# Design review: a nanobody against a Polaribacter plasmid stabilization protein

The starting design was a nanobody (VHH) modelled against a helical face of a plasmid stabilization protein from Polaribacter. All structures and binding outcomes here were computed rather than measured.

Target sequence: MRIVWNQNALDSLDKNINHLKKNWSTDVLVNFLDIVDEKVELLKTYPEMGIICEFKPIFRQLVITKHITLFYEVETDEIYLHLFWLNFSDSLELQMLLS

Starting binder: QVQLQESGGGLVQAGGSLRLSCAASGTLSHIRQMGWYRQAPGKEREFVATIGIAGLKEYADSVKGRFTISRDNAKNTVYLQMNSLKPEDTAVYYCAVRRRRGRGERYWGQGTQVTVSS

Modelled complex:
Amino acid sequence: MRIVWNQNALDSLDKNINHLKKNWSTDVLVNFLDIVDEKVELLKTYPEMGIICEFKPIFRQLVITKHITLFYEVETDEIYLHLFWLNFSDSLELQMLLS
Amino acid sequence: QVQLQESGGGLVQAGGSLRLSCAASGTLSHIRQMGWYRQAPGKEREFVATIGIAGLKEYADSVKGRFTISRDNAKNTVYLQMNSLKPEDTAVYYCAVRRRRGRGERYWGQGTQVTVSS
């Protein structure tokens, strides 16, 4: 299956990367990128590995780290990455971004 | 267990380009992140770029848009295309690889000199 990065996914990943660059060591940044790289690659083989998002079941959610969850959608031949969300943030904003 | 050999450094005028290569040998199973760091005289080694096995890339802000990292997994080789070079890019460039997740087993090359004249 093919991975498609939506603009919100690119922007939200960039936001998390920039936070790590500013506030944490390079080793933390590189480890985060390794986890994202691995999890996104696994989605090609196991597209349903994330749990169904209850408030909008077209989406699945996959824990990337204890702080960050990936929201994504499975189509016939493609996996659409929608959002890298910072856990424990405003849930109303999350629902709006995924609407 | 992993040996790294950089090549492609040299002297270039500002605005010019160089392409660095780094070939890994030895115990090559589970190589995950490959990357580039640099160290100018009197300064600490700093991050330049990294690329994962699936191709996820990231750059230091100072080189973003000018440098491009790539890898050939079949050759266990990582490349750094450096365009629009500036005198402040002058440094020894080091290849680095990680075989395991986390801060564990990171391997370094011996470095290749890049000098950008004004």
């Amino acid at each position: 299956m093919r991975i498609v990065w939506n603009q919100n996914a690119l922007d939200s990943l960039d936001k998390n990367i920039n936070h790590l660059k500013k506030n944490w060591s390079t080793d933390v940044l590189v480890n985060f990128l390794d986890i994202v790289d691995e999890k996104v690659e696994l989605l090609k083989t196991y597209p349903e590995m994330g749990i169904i998002c209850e408030f909008k079941p077209i989406f699945r959610q996959l824990v990337i780290t204890k702080h960050i969850t990936l929201f994504y959608e499975v189509e016939t031949d493609e996996i659409y990455l929608h959002l890298f969300w910072l856990n424990f943030s405003d849930s109303l904003e999350l629902q709006m971004l995924l609407s | 267990q992993v040996q790294l050999q950089e090549s492609g450094g040299g002297l270039v005028q500002a605005g010019g380009s160089l392409r660095l290569s780094c070939a890994a040998s030895g115990t090559l199973s589970h190589i995950r992140q490959m990357g580039w760091y640099r160290q100018a005289p009197g300064k600490e080694r700093e991050f330049v770029a990294t690329i994962g096995i699936a191709g996820l890339k990231e750059y230091a802000d100072s080189v973003k848009g000018r440098f491009t990292i790539s890898r050939d997994n079949a050759k266990n080789t990582v490349y750094l295309q450096m365009n629009s070079l500036k005198p402040e890019d002058t440094a020894v460039y080091y290849c680095a690889v990680r075989r395991r997740r986390g801060r564990g087993e990171r391997y370094w090359g011996q470095g290749t000199q890049v000098t950008v004249s004004s």

Numbering runs sequentially along each chain, not by an antibody scheme.

The binder's CDR2 backbone, from Ile53 to Leu56, hydrogen-bonded to target Asp37, while Leu56 lay against target Leu33 and Val36. Binder Glu58 and Asp61 formed salt bridges with target Lys21. Binder Arg32 and Arg101 paired with target Asp34 and Glu38, and binder Arg106 with target Asp27. Framework residues Tyr37 and Phe47 rested on target Thr26.

## Round 1: R32S

R32S seemed binding-neutral in the prediction, so the starting design remained the incumbent. In CDR1, arginine's salt bridges to target Asp34 and Glu38 gave way to a serine hydrogen bond with Asp34. Binder Ala54 lost its packing on target Glu41, and binder Leu56 its contacts with target Asp37. Binder Arg100 picked up target Asp37 and Glu38, which may have compensated.

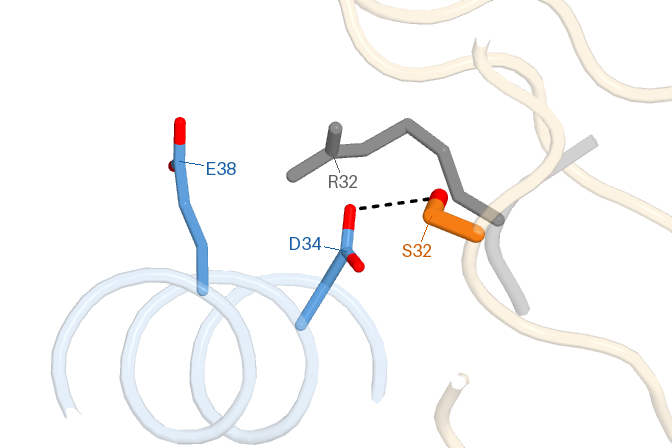
R32S beside target Asp34 and Glu38, with the old side chain gray, the new one orange and target residues blue. Throughout, dashed lines are the polar contacts of just the one model drawn; only those that persist from model to model count as bonds in the text.

## Round 2: R98T

R98T was classed as affinity-enhancing in the model and was carried forward. Arg98 in CDR3 had leaned on target Val30, whereas threonine made no lasting contact. Binder Arg32 also lost its salt bridge to target Glu38, and binder Gly102 its backbone hydrogen bond to target Asn31. These losses did not explain the improvement.

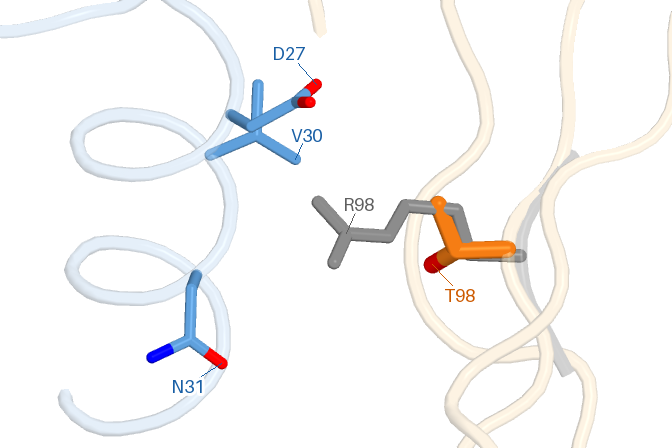
R98T near target Asp27, Val30 and Asn31.

## Round 3: E58L

The E58L variant lost a great deal of predicted affinity against the R98T incumbent. Leucine preserved this CDR2 position's packing against target Ile17 and Leu33 and removed a negative charge near target Asp14, but gave up the salt bridge to target Lys21. Contacts with target Thr26 and Glu41 also went, as did binder Gly55's hydrogen bond to target Asp37. The salt bridge probably helped hold the loop in register.

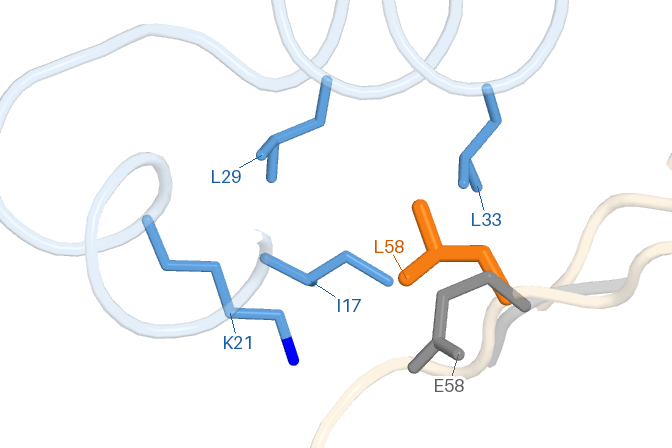
E58L among target Ile17, Lys21, Leu29 and Leu33.

## Round 4: G52T

Computed against the incumbent, G52T was strongly negative for binding. Gly52 in CDR2 had only grazed target Asp37, and the threonine variant could not be placed reliably. Glycine fits tight spaces and permits unusual backbone angles, either of which the loop may have needed.

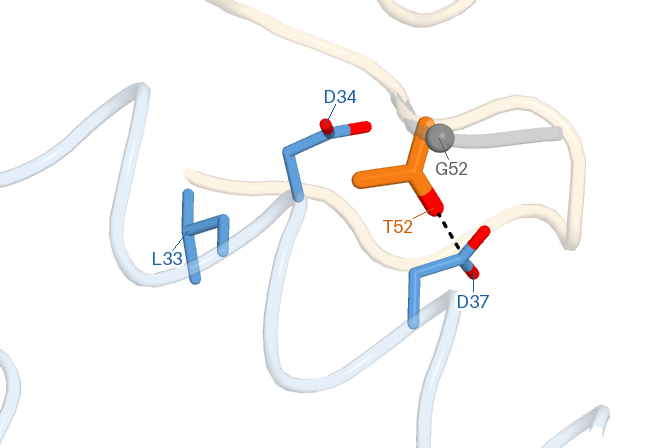
G52T beside target Leu33, Asp34 and Asp37.

## Round 5: A54R

Once A54R was introduced, the modelled interaction weakened sharply. Binder Ala54 had hydrogen-bonded through its backbone to target Asp37 and nestled against target Glu41. Arginine could in principle pair with those acids, but no dependable complex emerged, suggesting that size mattered more than charge here.

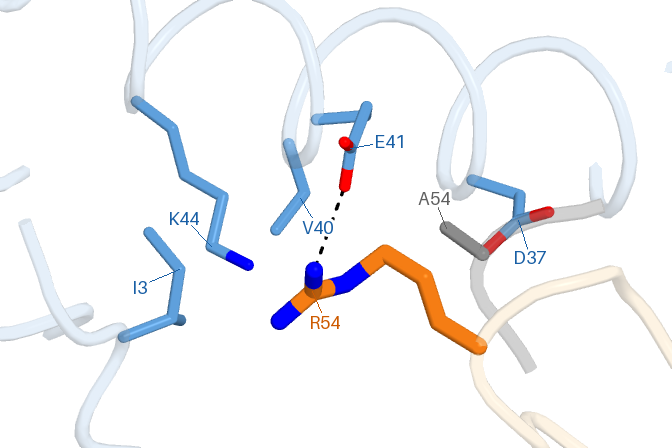
A54R near target Asp37, Val40, Glu41 and Lys44.

## Round 6: E105A

The binder with E105A was predicted to underperform the incumbent by a wide margin. Glu105 in CDR3 had no persistent contact with the target, yet replacing it left the binding mode uncertain. The contacts offered no explanation, though the glutamate may have steadied its arginine-rich loop.

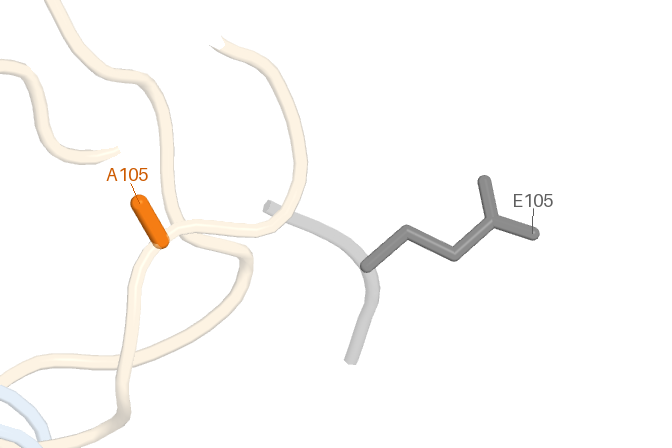
E105A laid onto the earlier design's pose, with no target residue close enough to draw.

## Round 7: R32T

R32T appeared to hurt predicted binding badly. The incumbent's Arg32 lay along target Asp34 and Glu38, forming a salt bridge with Asp34 and a hydrogen bond to its backbone. The variant had no trustworthy placement, plausibly because threonine lacks that reach and charge. Serine had been tolerated, but that was before R98T and with binder Arg100 making new contacts.

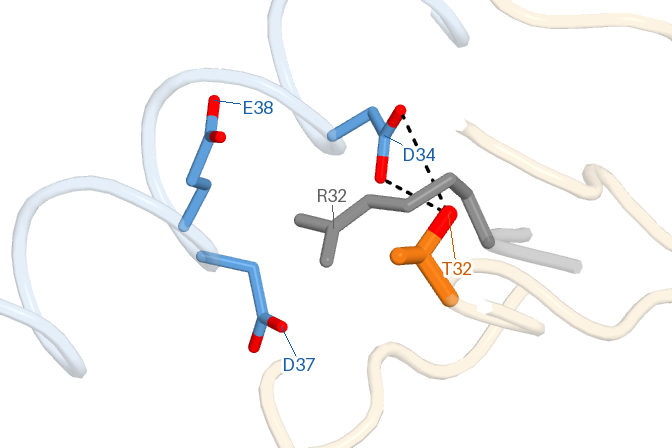
R32T facing target Asp34, Asp37 and Glu38.

## Round 8: A54V

The model classed A54V as strongly affinity-reducing. Valine retained alanine's contacts with target Asp37 and Glu41, and binder Gln33 gained packing on target Leu33. However, binder Gly55 and Leu56 lost their backbone hydrogen bonds to Asp37, and Leu56 stopped packing against it. Together with A54R, this suggested that extra bulk here displaced the neighboring backbone.

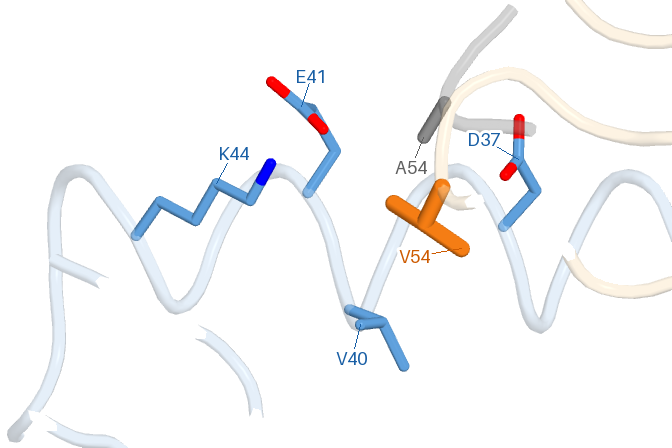
A54V beside target Asp37, Val40, Glu41 and Lys44.

## Round 9: G52E

The G52E variant suffered a large drop in computed affinity. Where the binder's glycine had just brushed target Asp37, glutamate yielded no credible bound arrangement. Charge repulsion may have contributed, but neutral threonine had also fared poorly, pointing to space or backbone shape.

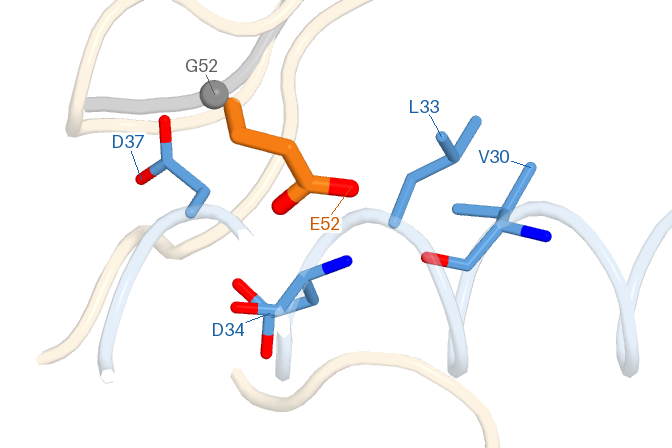
G52E laid onto the earlier design's pose, near target Val30, Leu33, Asp34 and Asp37.

## Round 10: L56F

Against the incumbent, the computed outcome of L56F was heavily negative. Binder Leu56 had fitted against target Leu33, Val36 and Asp37, with its backbone bonded to Asp37. With phenylalanine, the model could not dock the binder with confidence. The larger, rigid ring probably suited the patch poorly despite being hydrophobic.

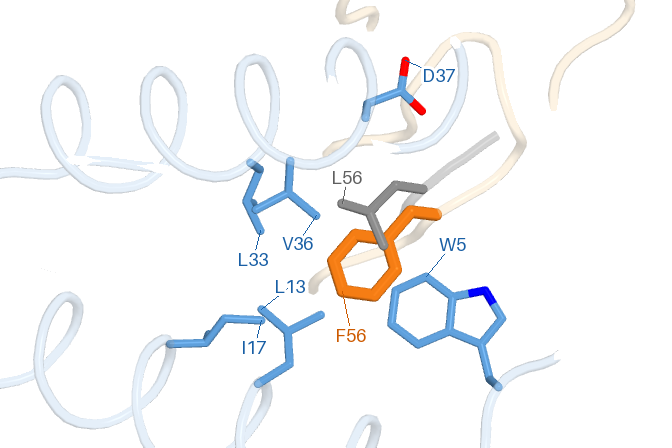
L56F among target Trp5, Leu13, Ile17, Leu33, Val36 and Asp37.

## Round 11: R32K

With R32K in place, the predicted interaction became much weaker. Lysine kept the positive charge facing target Asp34 and Glu38, but gave no reliable structure of the complex. Charge alone therefore seemed insufficient in this incumbent, where arginine's flat, hydrogen-bonding guanidinium group may have mattered.

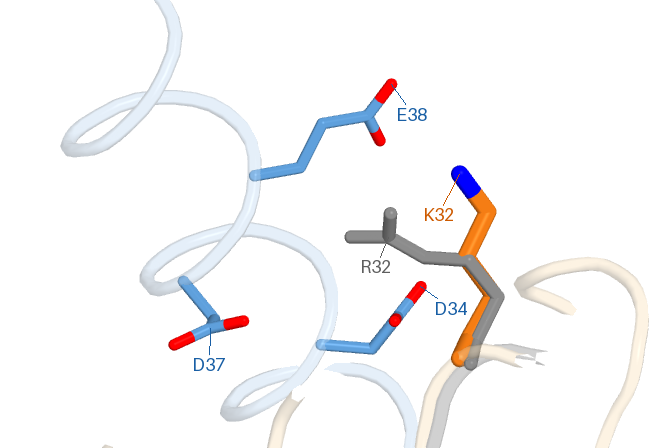
R32K facing target Asp34, Asp37 and Glu38.

## Round 12: L56I

The binder with L56I underperformed the incumbent in the prediction. Isoleucine still touched target Val36 and Asp37 and newly reached target Trp5, but lost target Leu33 and the backbone hydrogen bond to Asp37. Binder Ala54 also came away from target Glu41. The penalty was milder than with phenylalanine, but implied that shape mattered even at equal size.

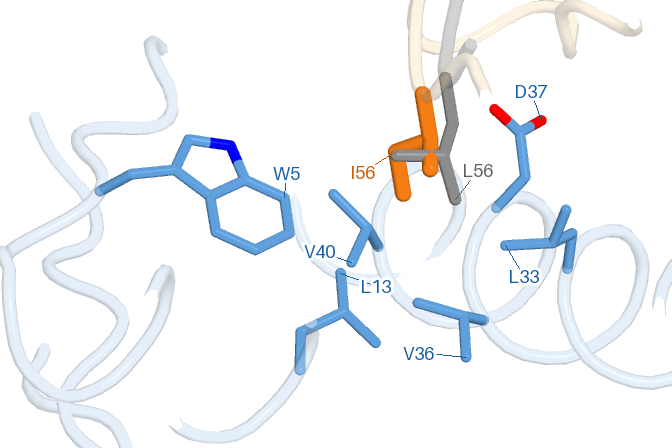
L56I among target Trp5, Leu33, Val36 and Asp37.

## Round 13: R32H

R32H looked very damaging to modelled binding. Histidine stayed against target Asp34 and Glu38 and hydrogen-bonded to Asp34, but lacked arginine's salt bridge and its bond to the target backbone. Shorter and usually uncharged, it apparently supplied only part of what arginine had.

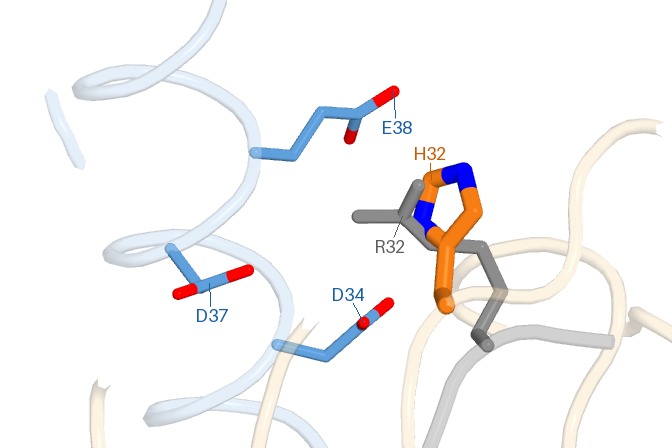
R32H beside target Asp34, Asp37 and Glu38.

## Round 14: R100V

R100V came out as roughly affinity-neutral in the model and was not retained. Neither side chain at this CDR3 position held a stable contact with the target. Binder Arg32 regained its salt bridge to target Glu38 without a clear benefit.

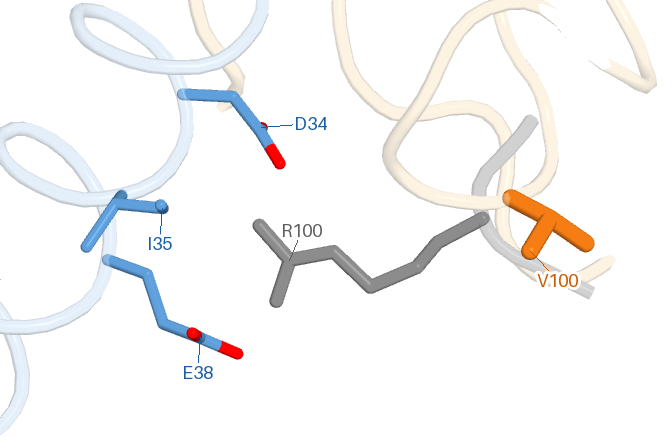
R100V near target Asp34, Ile35 and Glu38.

## Round 15: G52K

The G52K variant lost heavily in predicted affinity. Lysine in place of the binder's glycine offered a complementary charge to nearby target Asp37, yet the complex could not be modelled convincingly. Neutral, acidic and basic replacements had now fared alike, suggesting a need for glycine's small size or flexibility.

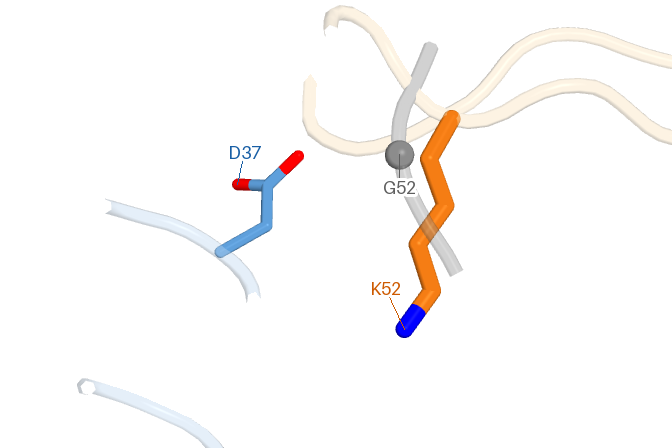
G52K beside target Asp37.

## Round 16: I53L

Computed against the incumbent, I53L was positive for binding and was kept. Leucine made the same CDR2 backbone hydrogen bond to target Asp37 as isoleucine. The gains appeared at target Asp34, which acquired a hydrogen bond from binder Gln33 and packing from binder Arg100. Moving the side-chain branch away from the backbone may have let the loops settle better.

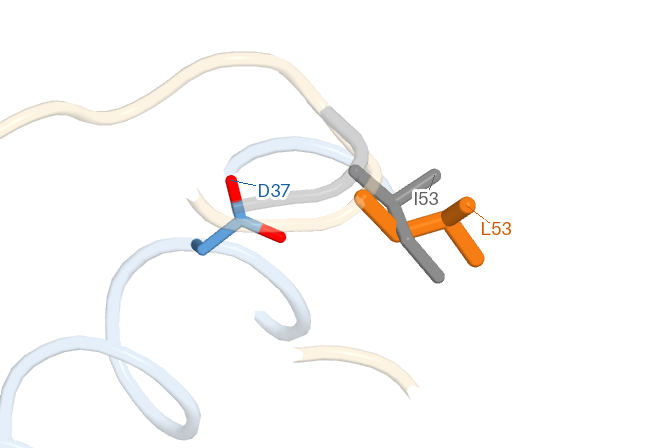
I53L beside target Asp37.

## The resulting design

The best design was R98T+I53L. Its predicted binding was far better than the starting design's, although confidence in its interface was moderate.

Final binder: QVQLQESGGGLVQAGGSLRLSCAASGTLSHIRQMGWYRQAPGKEREFVATIGLAGLKEYADSVKGRFTISRDNAKNTVYLQMNSLKPEDTAVYYCAVTRRRGRGERYWGQGTQVTVSS

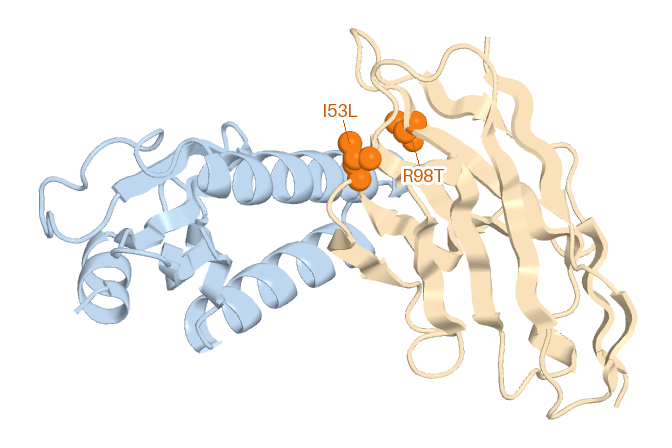
The final complex, with the target pale blue, the binder pale orange and the R98T+I53L side chains as orange spheres.

## What this target wants from a binder

The predictions favored a CDR2 backbone hydrogen-bonded to target Asp37, with glycine at binder position 52, leucine at 53 and a small alanine at 54. They preferred binder Leu56 against target Leu33 and Val36, and binder Glu58 paired with target Lys21.

For the acidic patch they favored binder Arg32, which in the final model formed salt bridges with target Asp34 and Asp37. Binder Arg100 ended up paired with target Asp34 and Glu38, though it had been replaceable before I53L. Elsewhere in CDR3, Thr98 and Glu105 were preferred despite lacking steady target contacts.

The changes to avoid, by these predictions, were added bulk at binder positions 52 and 54, a differently shaped hydrophobe at 56, loss of the acid at 58 or 105, and threonine, lysine or histidine at 32.